Interviewer: The starting design is an 85-residue helical minibinder, and its target is the plasmid mobilization relaxosome protein MobC from Sphingobacteriaceae.

Target: MPRRKAKECDLLQHKLQTRVNAAKFKQLSELAAKAANGSTSDLLRDILNNRQLVVHTVDKTLAEYMPELIRIRKEINAIGNNINQVTRYFNQCQEETKKIFFATRVAGLYEKSASKAEELLRVIEQLGERWLRK

Starting design: SLYEEIREAARPILEVILGDDLKPEEVERVARFIYRVVQKAKRGRMSDSEAISAIKSIFLRYFEREMNGGDGGEDVAEYFERYEE

Predicted complex (target, then binder):
Amino acid sequence: MPRRKAKECDLLQHKLQTRVNAAKFKQLSELAAKAANGSTSDLLRDILNNRQLVVHTVDKTLAEYMPELIRIRKEINAIGNNINQVTRYFNQCQEETKKIFFATRVAGLYEKSASKAEELLRVIEQLGERWLRK
Amino acid sequence: SLYEEIREAARPILEVILGDDLKPEEVERVARFIYRVVQKAKRGRMSDSEAISAIKSIFLRYFEREMNGGDGGEDVAEYFERYEE
């Protein structure tokens, strides 16, 4: 495939310079850090072209994780209550077939608990990855 | 600060695991552990993968302790000491 040459009108041939005060410099630096390219020059070019700033998505905040954590806690508590109830039936039951049924039920509830622990570990992993980037 | 972010995230996670048994000093200890692990990884003394694994492991040890009726608290303390340098 032939390579396309850049149009001359797209070449970055001219340099513009000015000075800003410390407050404006801090503001522009913070915006550039959030931009997809991360450069002050790219930020300024986007502004000059009347474009919306392309901001890297800010890491998901703790508030955005809280509904998931609350749901996981409620589900773990519900599983625990079910385990306690079925275990009580197992201990009271004398019939072998029913005891096997209750034991199988408890094993299934423990598997559900392990699954919820894995959901929690995924949240922890995501938080850890974000802390490493900061 | 990064430490404060870690502490505020660790609290609700420990609340999921420990519930009403959660003590304020445990939140601070877990936060210090995670902060040190993150700092070691940023300094190149630990890979990012090892850091994530260590962070996940401390919460998993708390979870396993709760599944055993609170036994194993000394194992958690020994795990913290592994990374306090």

How does it sit?

Designer: Three binder helices lie against a largely helical, hydrophobic surface. Binder Ile6, Ala9, Ile34, Val38 and Ile55 surround target Trp131. Binder Ile13 and Val16 meet target Leu69 and Leu120, while helix 3 runs from target Leu132 to Tyr110. All structures and binding changes here are computer predictions, with nothing measured at the bench.

Interviewer: What do I13M, I55M, F59I and F63Q do together?

Designer: They are predicted to be deleterious. Binder Met13 keeps target Ile124 but loses Leu69 and Leu120, and binder Gln63 only grazes target Ala117. Thinner hydrophobic packing may outweigh what binder Met55 and Ile59 add. The start remains the current lead.

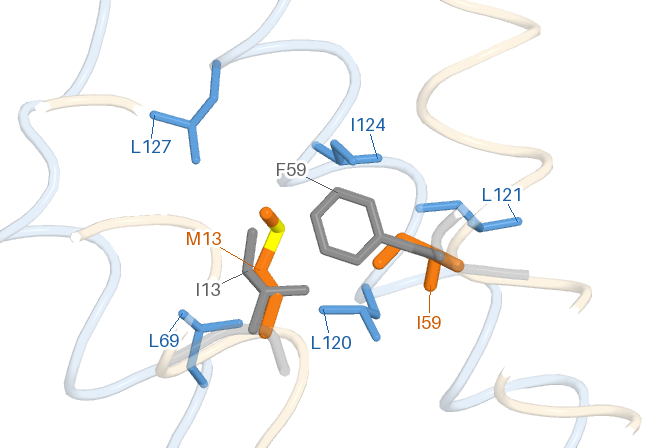
I13M and F59I near target Leu69, Leu120 and Ile124, with old side chains gray, new ones orange and target residues blue. Each close-up shows one of several predicted models, with close polar atoms joined by dashes; the text counts only contacts that most of the models share.

Interviewer: And P12A with F63W?

Designer: Expect a stronger binder, which becomes the current lead. The larger ring of binder Trp63 reaches target Ile76 and Ser113 as well as Ala117. Binder Ala12 retains only target Met66, but removing proline may steady helix 1. Either edit could be responsible.

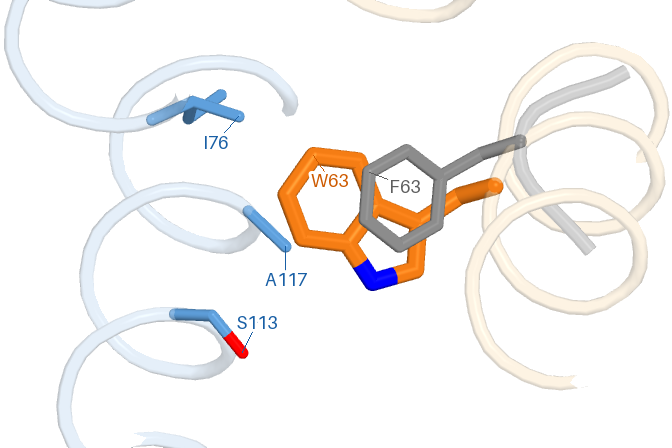
F63W beside target Ile76, Ser113 and Ala117.

Interviewer: What about L2E, A12Y, K42Y and G72T?

Designer: That step is predicted to be deleterious. Binder Glu2 largely loses leucine's packing on target Trp131. Binder Tyr42 keeps a hydrogen bond to the Trp131 backbone but not to that of target Lys134, whose salt bridge with binder Glu5 also goes. Binder Tyr12 finds no new partner, and Thr72 has no steady contact.

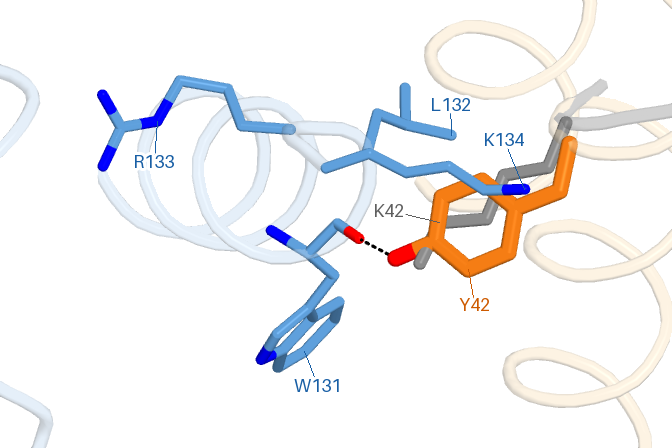
K42Y beside target Trp131, Leu132 and Lys134.

Interviewer: Suppose the edits are R43S and D48R.

Designer: The prediction is neutral, so neither is kept. Binder position 43 makes no lasting contact. Binder Arg48 gains a salt bridge with target Glu129 but lies near the positive Arg133, so attraction and repulsion may cancel.

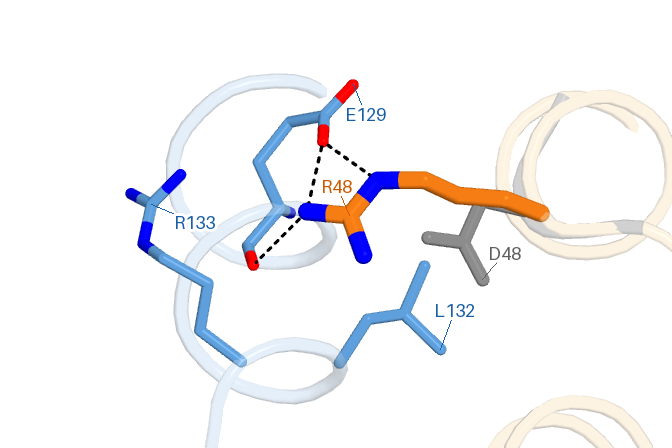
D48R near target Glu129, Leu132 and Arg133.

Interviewer: How do V16L and K56Y fare?

Designer: They are expected to give a much weaker binder. Binder Leu16 adds target Ile72 to valine's partners, and binder Tyr56 still rests on target Leu121. The contacts don't explain so large a drop.

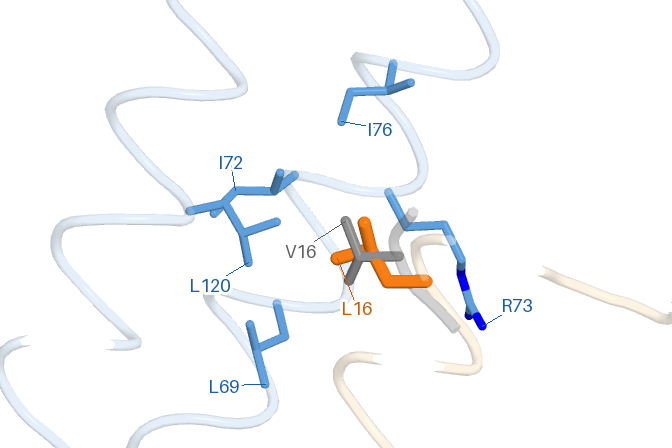
V16L among target Leu69, Ile72, Arg73 and Leu120.

Interviewer: Take I55S, K56W, F59L and L60V, all in helix 3.

Designer: These are predicted to be strongly deleterious, and the binder cannot be placed reliably. The original residues cover target Trp131, Leu121 and Ile124. Shrinking three hydrophobic side chains while adding a bulky one may disrupt that face, but the new contacts are unknown.

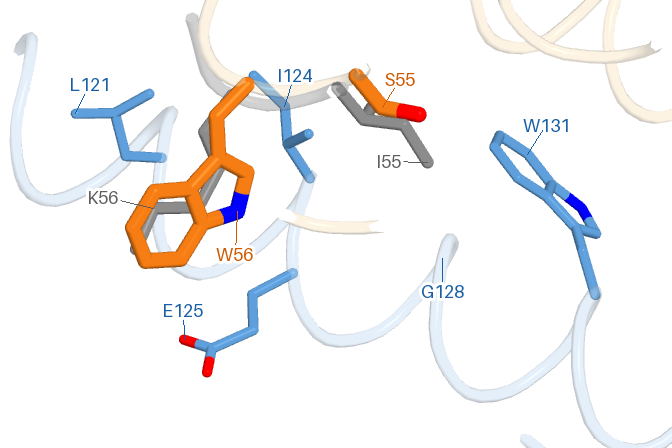
K56W and I55S with target Leu121, Ile124 and Trp131.

Interviewer: What happens with A41N and F80Y?

Designer: No real change in binding is predicted. Binder Asn41 settles against target Leu132, while binder Lys42 loses that packing and moves its hydrogen bond from the Trp131 backbone to that of Leu132. It looks like an even trade. Binder position 80 stays off the interface.

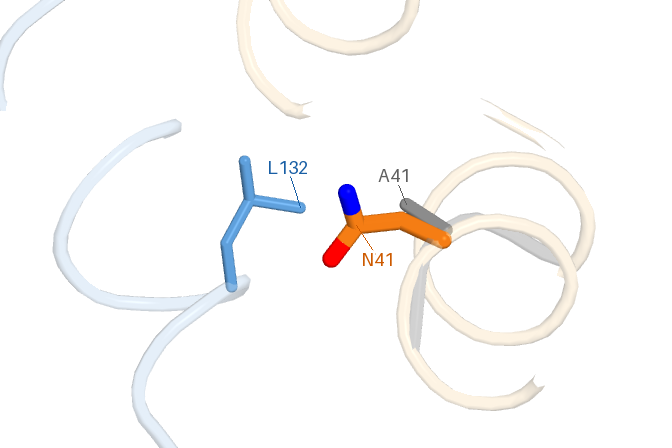
A41N next to target Leu132.

Interviewer: And E5V, A9I, I55L and F80W?

Designer: A weaker binder is expected. Binder Val5 touches target Val58 but gives up glutamate's salt bridges to Arg130 and Lys134, a plausible cost. Binder Ile9 additionally reaches target Leu127, Leu55 stays on target Trp131, and Trp80 has no steady partner.

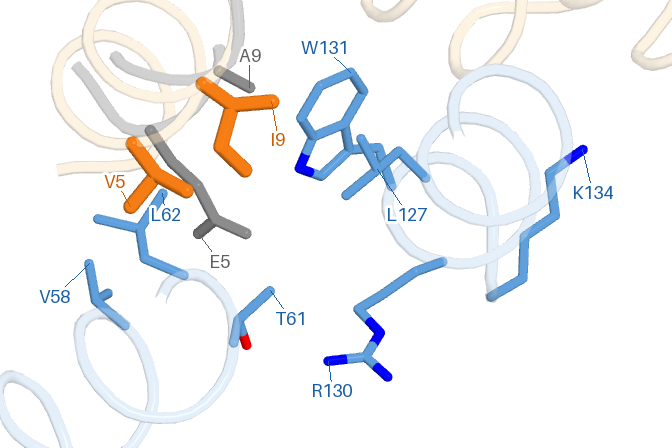
A9I and E5V near target Val58, Leu127, Arg130, Trp131 and Lys134.

Interviewer: What comes of A9G, E15S, I55H and D71S?

Designer: They are predicted to be neutral and are left behind. Binder Gly9 only brushes target Leu62 and Trp131, while binder His55 maintains isoleucine's contact with Trp131, suggesting a ring can serve there. Binder positions 15 and 71 have little or no contact either way.

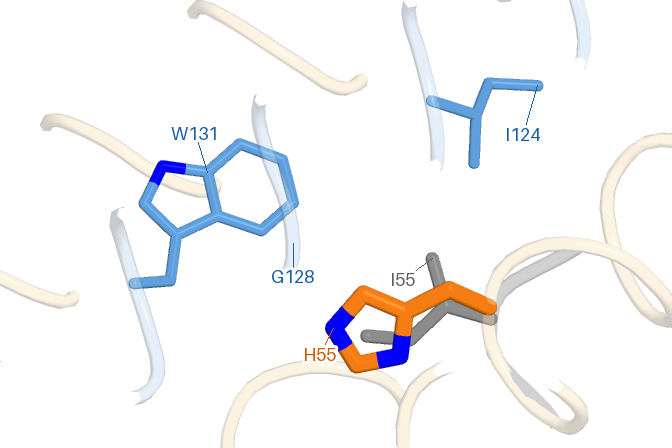
I55H near target Ile124, Gly128 and Trp131.

Interviewer: How about E8I, D48E, M67F and F80Y?

Designer: Predicted binding is about the same. Binder Ile8 gains packing on target Leu62, Glu48 stays on target Leu132, and Phe67 swaps target Tyr110 for Ile76. Meanwhile binder Glu5 loses its bridge to target Arg130 and approaches the negative Asp59, perhaps offsetting any gain.

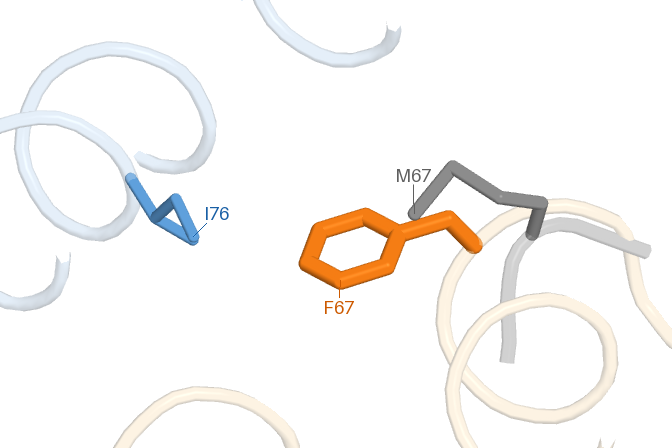
M67F beside target Ile76, with the old binder laid onto the new pose.

Interviewer: What do E5R, I6Y, E8N and V76F do?

Designer: This step is predicted to be beneficial and becomes the current lead. Binder Arg5 pairs with Asp59 in a target loop, replacing the bridges to Arg130 and Lys134, and binder Tyr6 packs on target Trp131 as isoleucine does. The pose shifts, bringing binder Lys56 onto target Ile124 and Glu125, and binder Ile13 onto target Leu69. Binder Asn8 and Phe76 make little or no contact. The new charge pair is an appealing explanation, but the four edits share the credit.

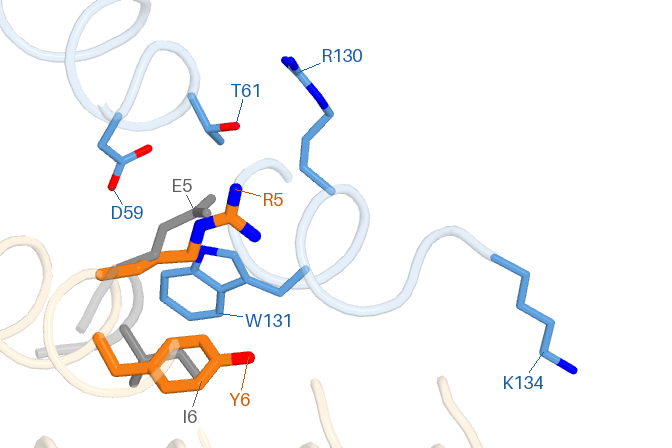
E5R and I6Y near target Asp59, Arg130, Trp131 and Lys134.

Interviewer: From there, what about R5E and N8L?

Designer: The pair is predicted to be deleterious. Binder Glu5 recovers a bridge to target Lys134, but puts negative charge beside Asp59, where arginine is attracted. Binder position 8 hardly meets target Leu62 either way, so the charge reversal is the likelier cause.

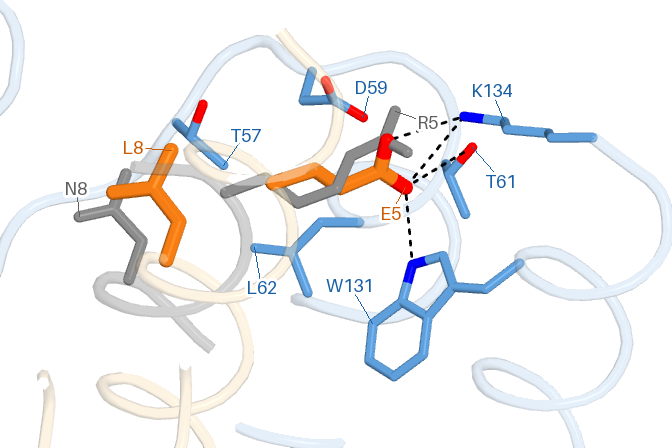
R5E and N8L near target Asp59, Leu62, Trp131 and Lys134.

Interviewer: And R5D with D48N?

Designer: That is expected to be a weaker binder. The short, acidic binder Asp5 loses the bridge to target Asp59 and scarcely reaches Trp131. Binder Asn48 preserves the packing on target Leu132, which points toward position 5.

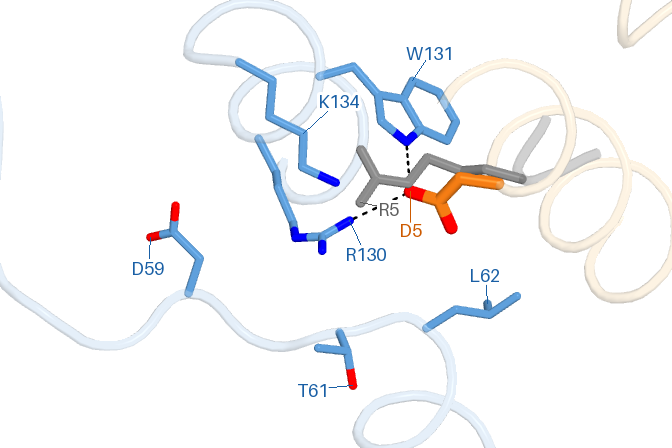
R5D near target Asp59 and Trp131.

Interviewer: Consider V16Q, D20M, D48Y and W63Y.

Designer: Together they are predicted to be deleterious. Binder Tyr63 hydrogen bonds to target Ser113, and binder Tyr48 to the backbone of target Leu132, while binder Met20 has no steady partner. However, the pose shifts, binder Gln16 loses target Leu69 and Leu120, and binder Arg5, Ala12 and Ile13 also lose packing. The new bonds apparently cannot compensate for a looser helix 1.

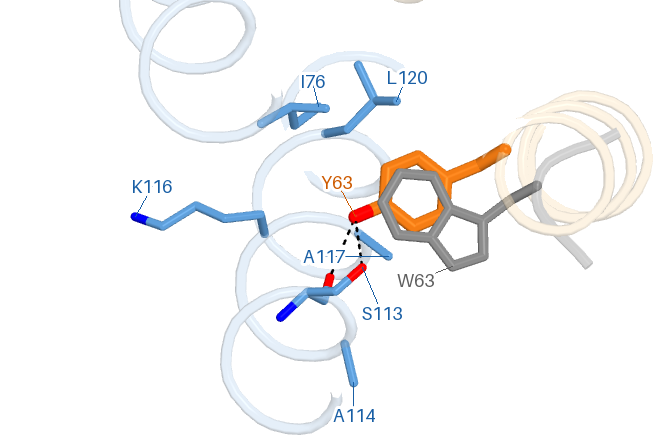
W63Y near target Ile76, Ser113 and Ala117.

Interviewer: What if A12P and W63F restore those starting residues?

Designer: A much weaker binder is expected, in a different pose. Binder Phe63 leaves target Ile76 and Ser113 for Leu120, Leu121 and Ile124, and binder Pro12 only skims target Leu62 and Met66. This supports keeping alanine and tryptophan, without separating their roles.

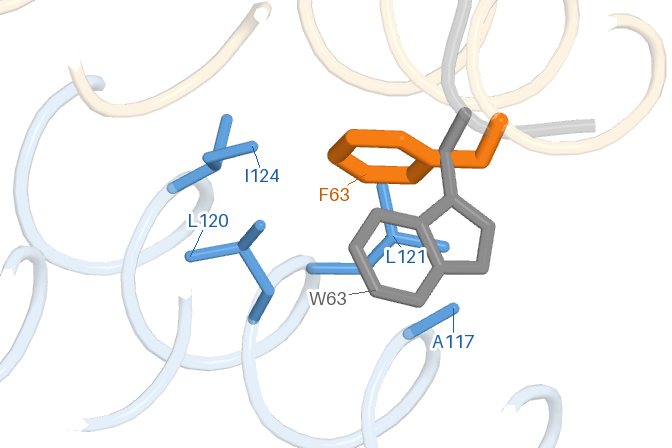
W63F near target Ala117, Leu120, Leu121 and Ile124, with the old binder laid onto the new pose.

Interviewer: How do R5Y, E15M, I52P and K56D fare?

Designer: The predicted effect is deleterious, with several possible causes. Binder Tyr5 cannot form a salt bridge with target Asp59. Binder Pro52 loses target Glu125, Gly128 and Glu129 and may distort helix 3, while binder Asp56 faces the like charge of Glu125. Binder Met15 remains peripheral.

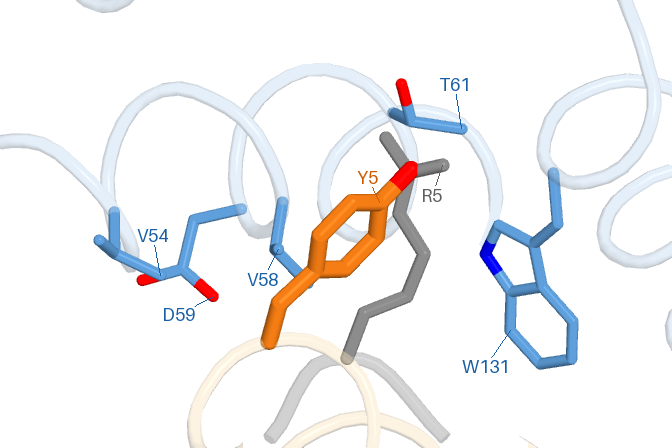
R5Y near target Val58, Asp59 and Trp131.

Interviewer: And V16S with W63Y?

Designer: This is predicted to be neutral, so the current lead stays. Binder Ser16 trades packing on target Leu69 and Leu120 for a hydrogen bond to the Leu69 backbone. Binder Tyr63 covers the same patch as tryptophan and bonds to target Ser113. Since it is tolerated here, tyrosine probably does not explain the earlier drop by itself.

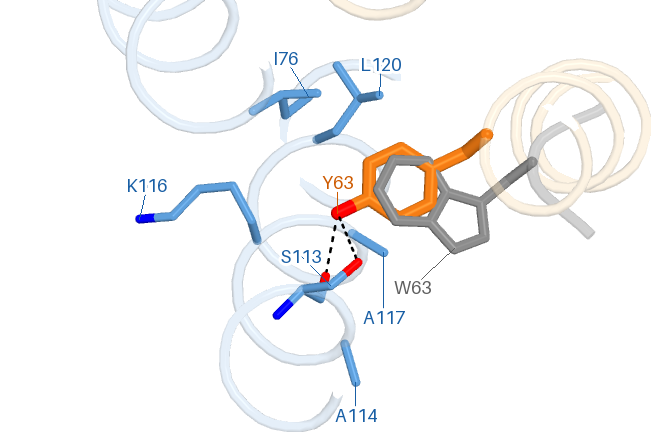
W63Y beside target Ile76, Ser113 and Ala117.

Interviewer: What about R5F and K56N?

Designer: Expect a weaker binder. Binder Phe5 lies against target Val58 and Asp59, without the salt bridge or the Trp131 contact. Binder Asn56 keeps target Leu121 and Ile124 but no longer reaches Glu125. Both edits remove a positive charge near a target acid, and either could matter.

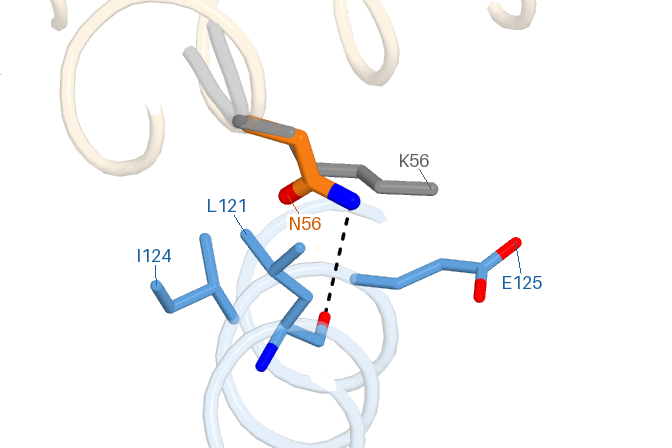
K56N beside target Leu121, Ile124 and Glu125.

Interviewer: And R5I, D48S, K56A and M67A?

Designer: They are predicted to be deleterious. Binder Ile5 loses the bridge to target Asp59. Binder Ser48 and Ala56 barely reach target Leu132 and Leu121 respectively, and binder Ala67 lets go of target Tyr110. Shorter side chains seem to thin the interface along its length.

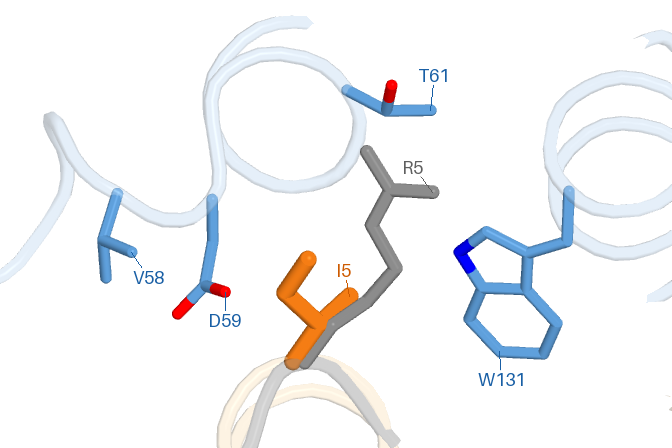
R5I near target Val58, Asp59 and Trp131.

Interviewer: Which design comes out best overall?

Designer: The current lead, carrying P12A and F63W along with E5R, I6Y, E8N and V76F. It is expected to be a far stronger binder than the start, and its interface is modelled with confidence.

Final design: SLYERYRNAARAILEVILGDDLKPEEVERVARFIYRVVQKAKRGRMSDSEAISAIKSIFLRYWEREMNGGDGGEDFAEYFERYEE

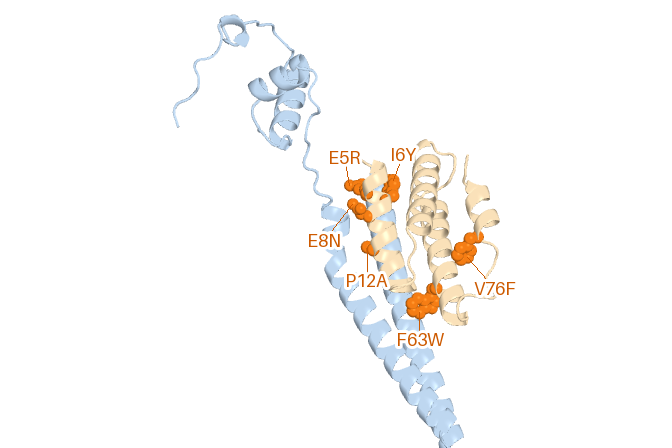
The whole final complex, target pale blue and binder pale orange, with side chains that differ from the start as orange spheres.

Interviewer: So what does this target want from a binder?

Designer: The predictions favor a continuous, mostly hydrophobic face. Binder Tyr6, Ala9, Ile34, Val38 and Ile55 enclose target Trp131, with binder Lys42 bonding to its backbone and Ile52 covering neighboring target Leu132. Binder Ile13, Val16, Ile17, Phe59 and Leu60 cover the patch formed by target Leu69, Leu120, Leu121 and Ile124. Binder position 63 suits a large aromatic that reaches target Ile76 and Ser113, either tryptophan or possibly tyrosine, and the best design pairs it with alanine at 12.

At the edges, the predictions favor long, positive side chains: binder Arg5 toward target Asp59, and binder Lys56 lying across target Leu121 and Ile124 toward Glu125. Binder position 48 appears to tolerate either charge. They disfavor acids at 5 and 56 in this pose, proline at 12 or 52, and shrinking several interface residues at once. Because the edits come in groups, each preference for a single position remains an inference.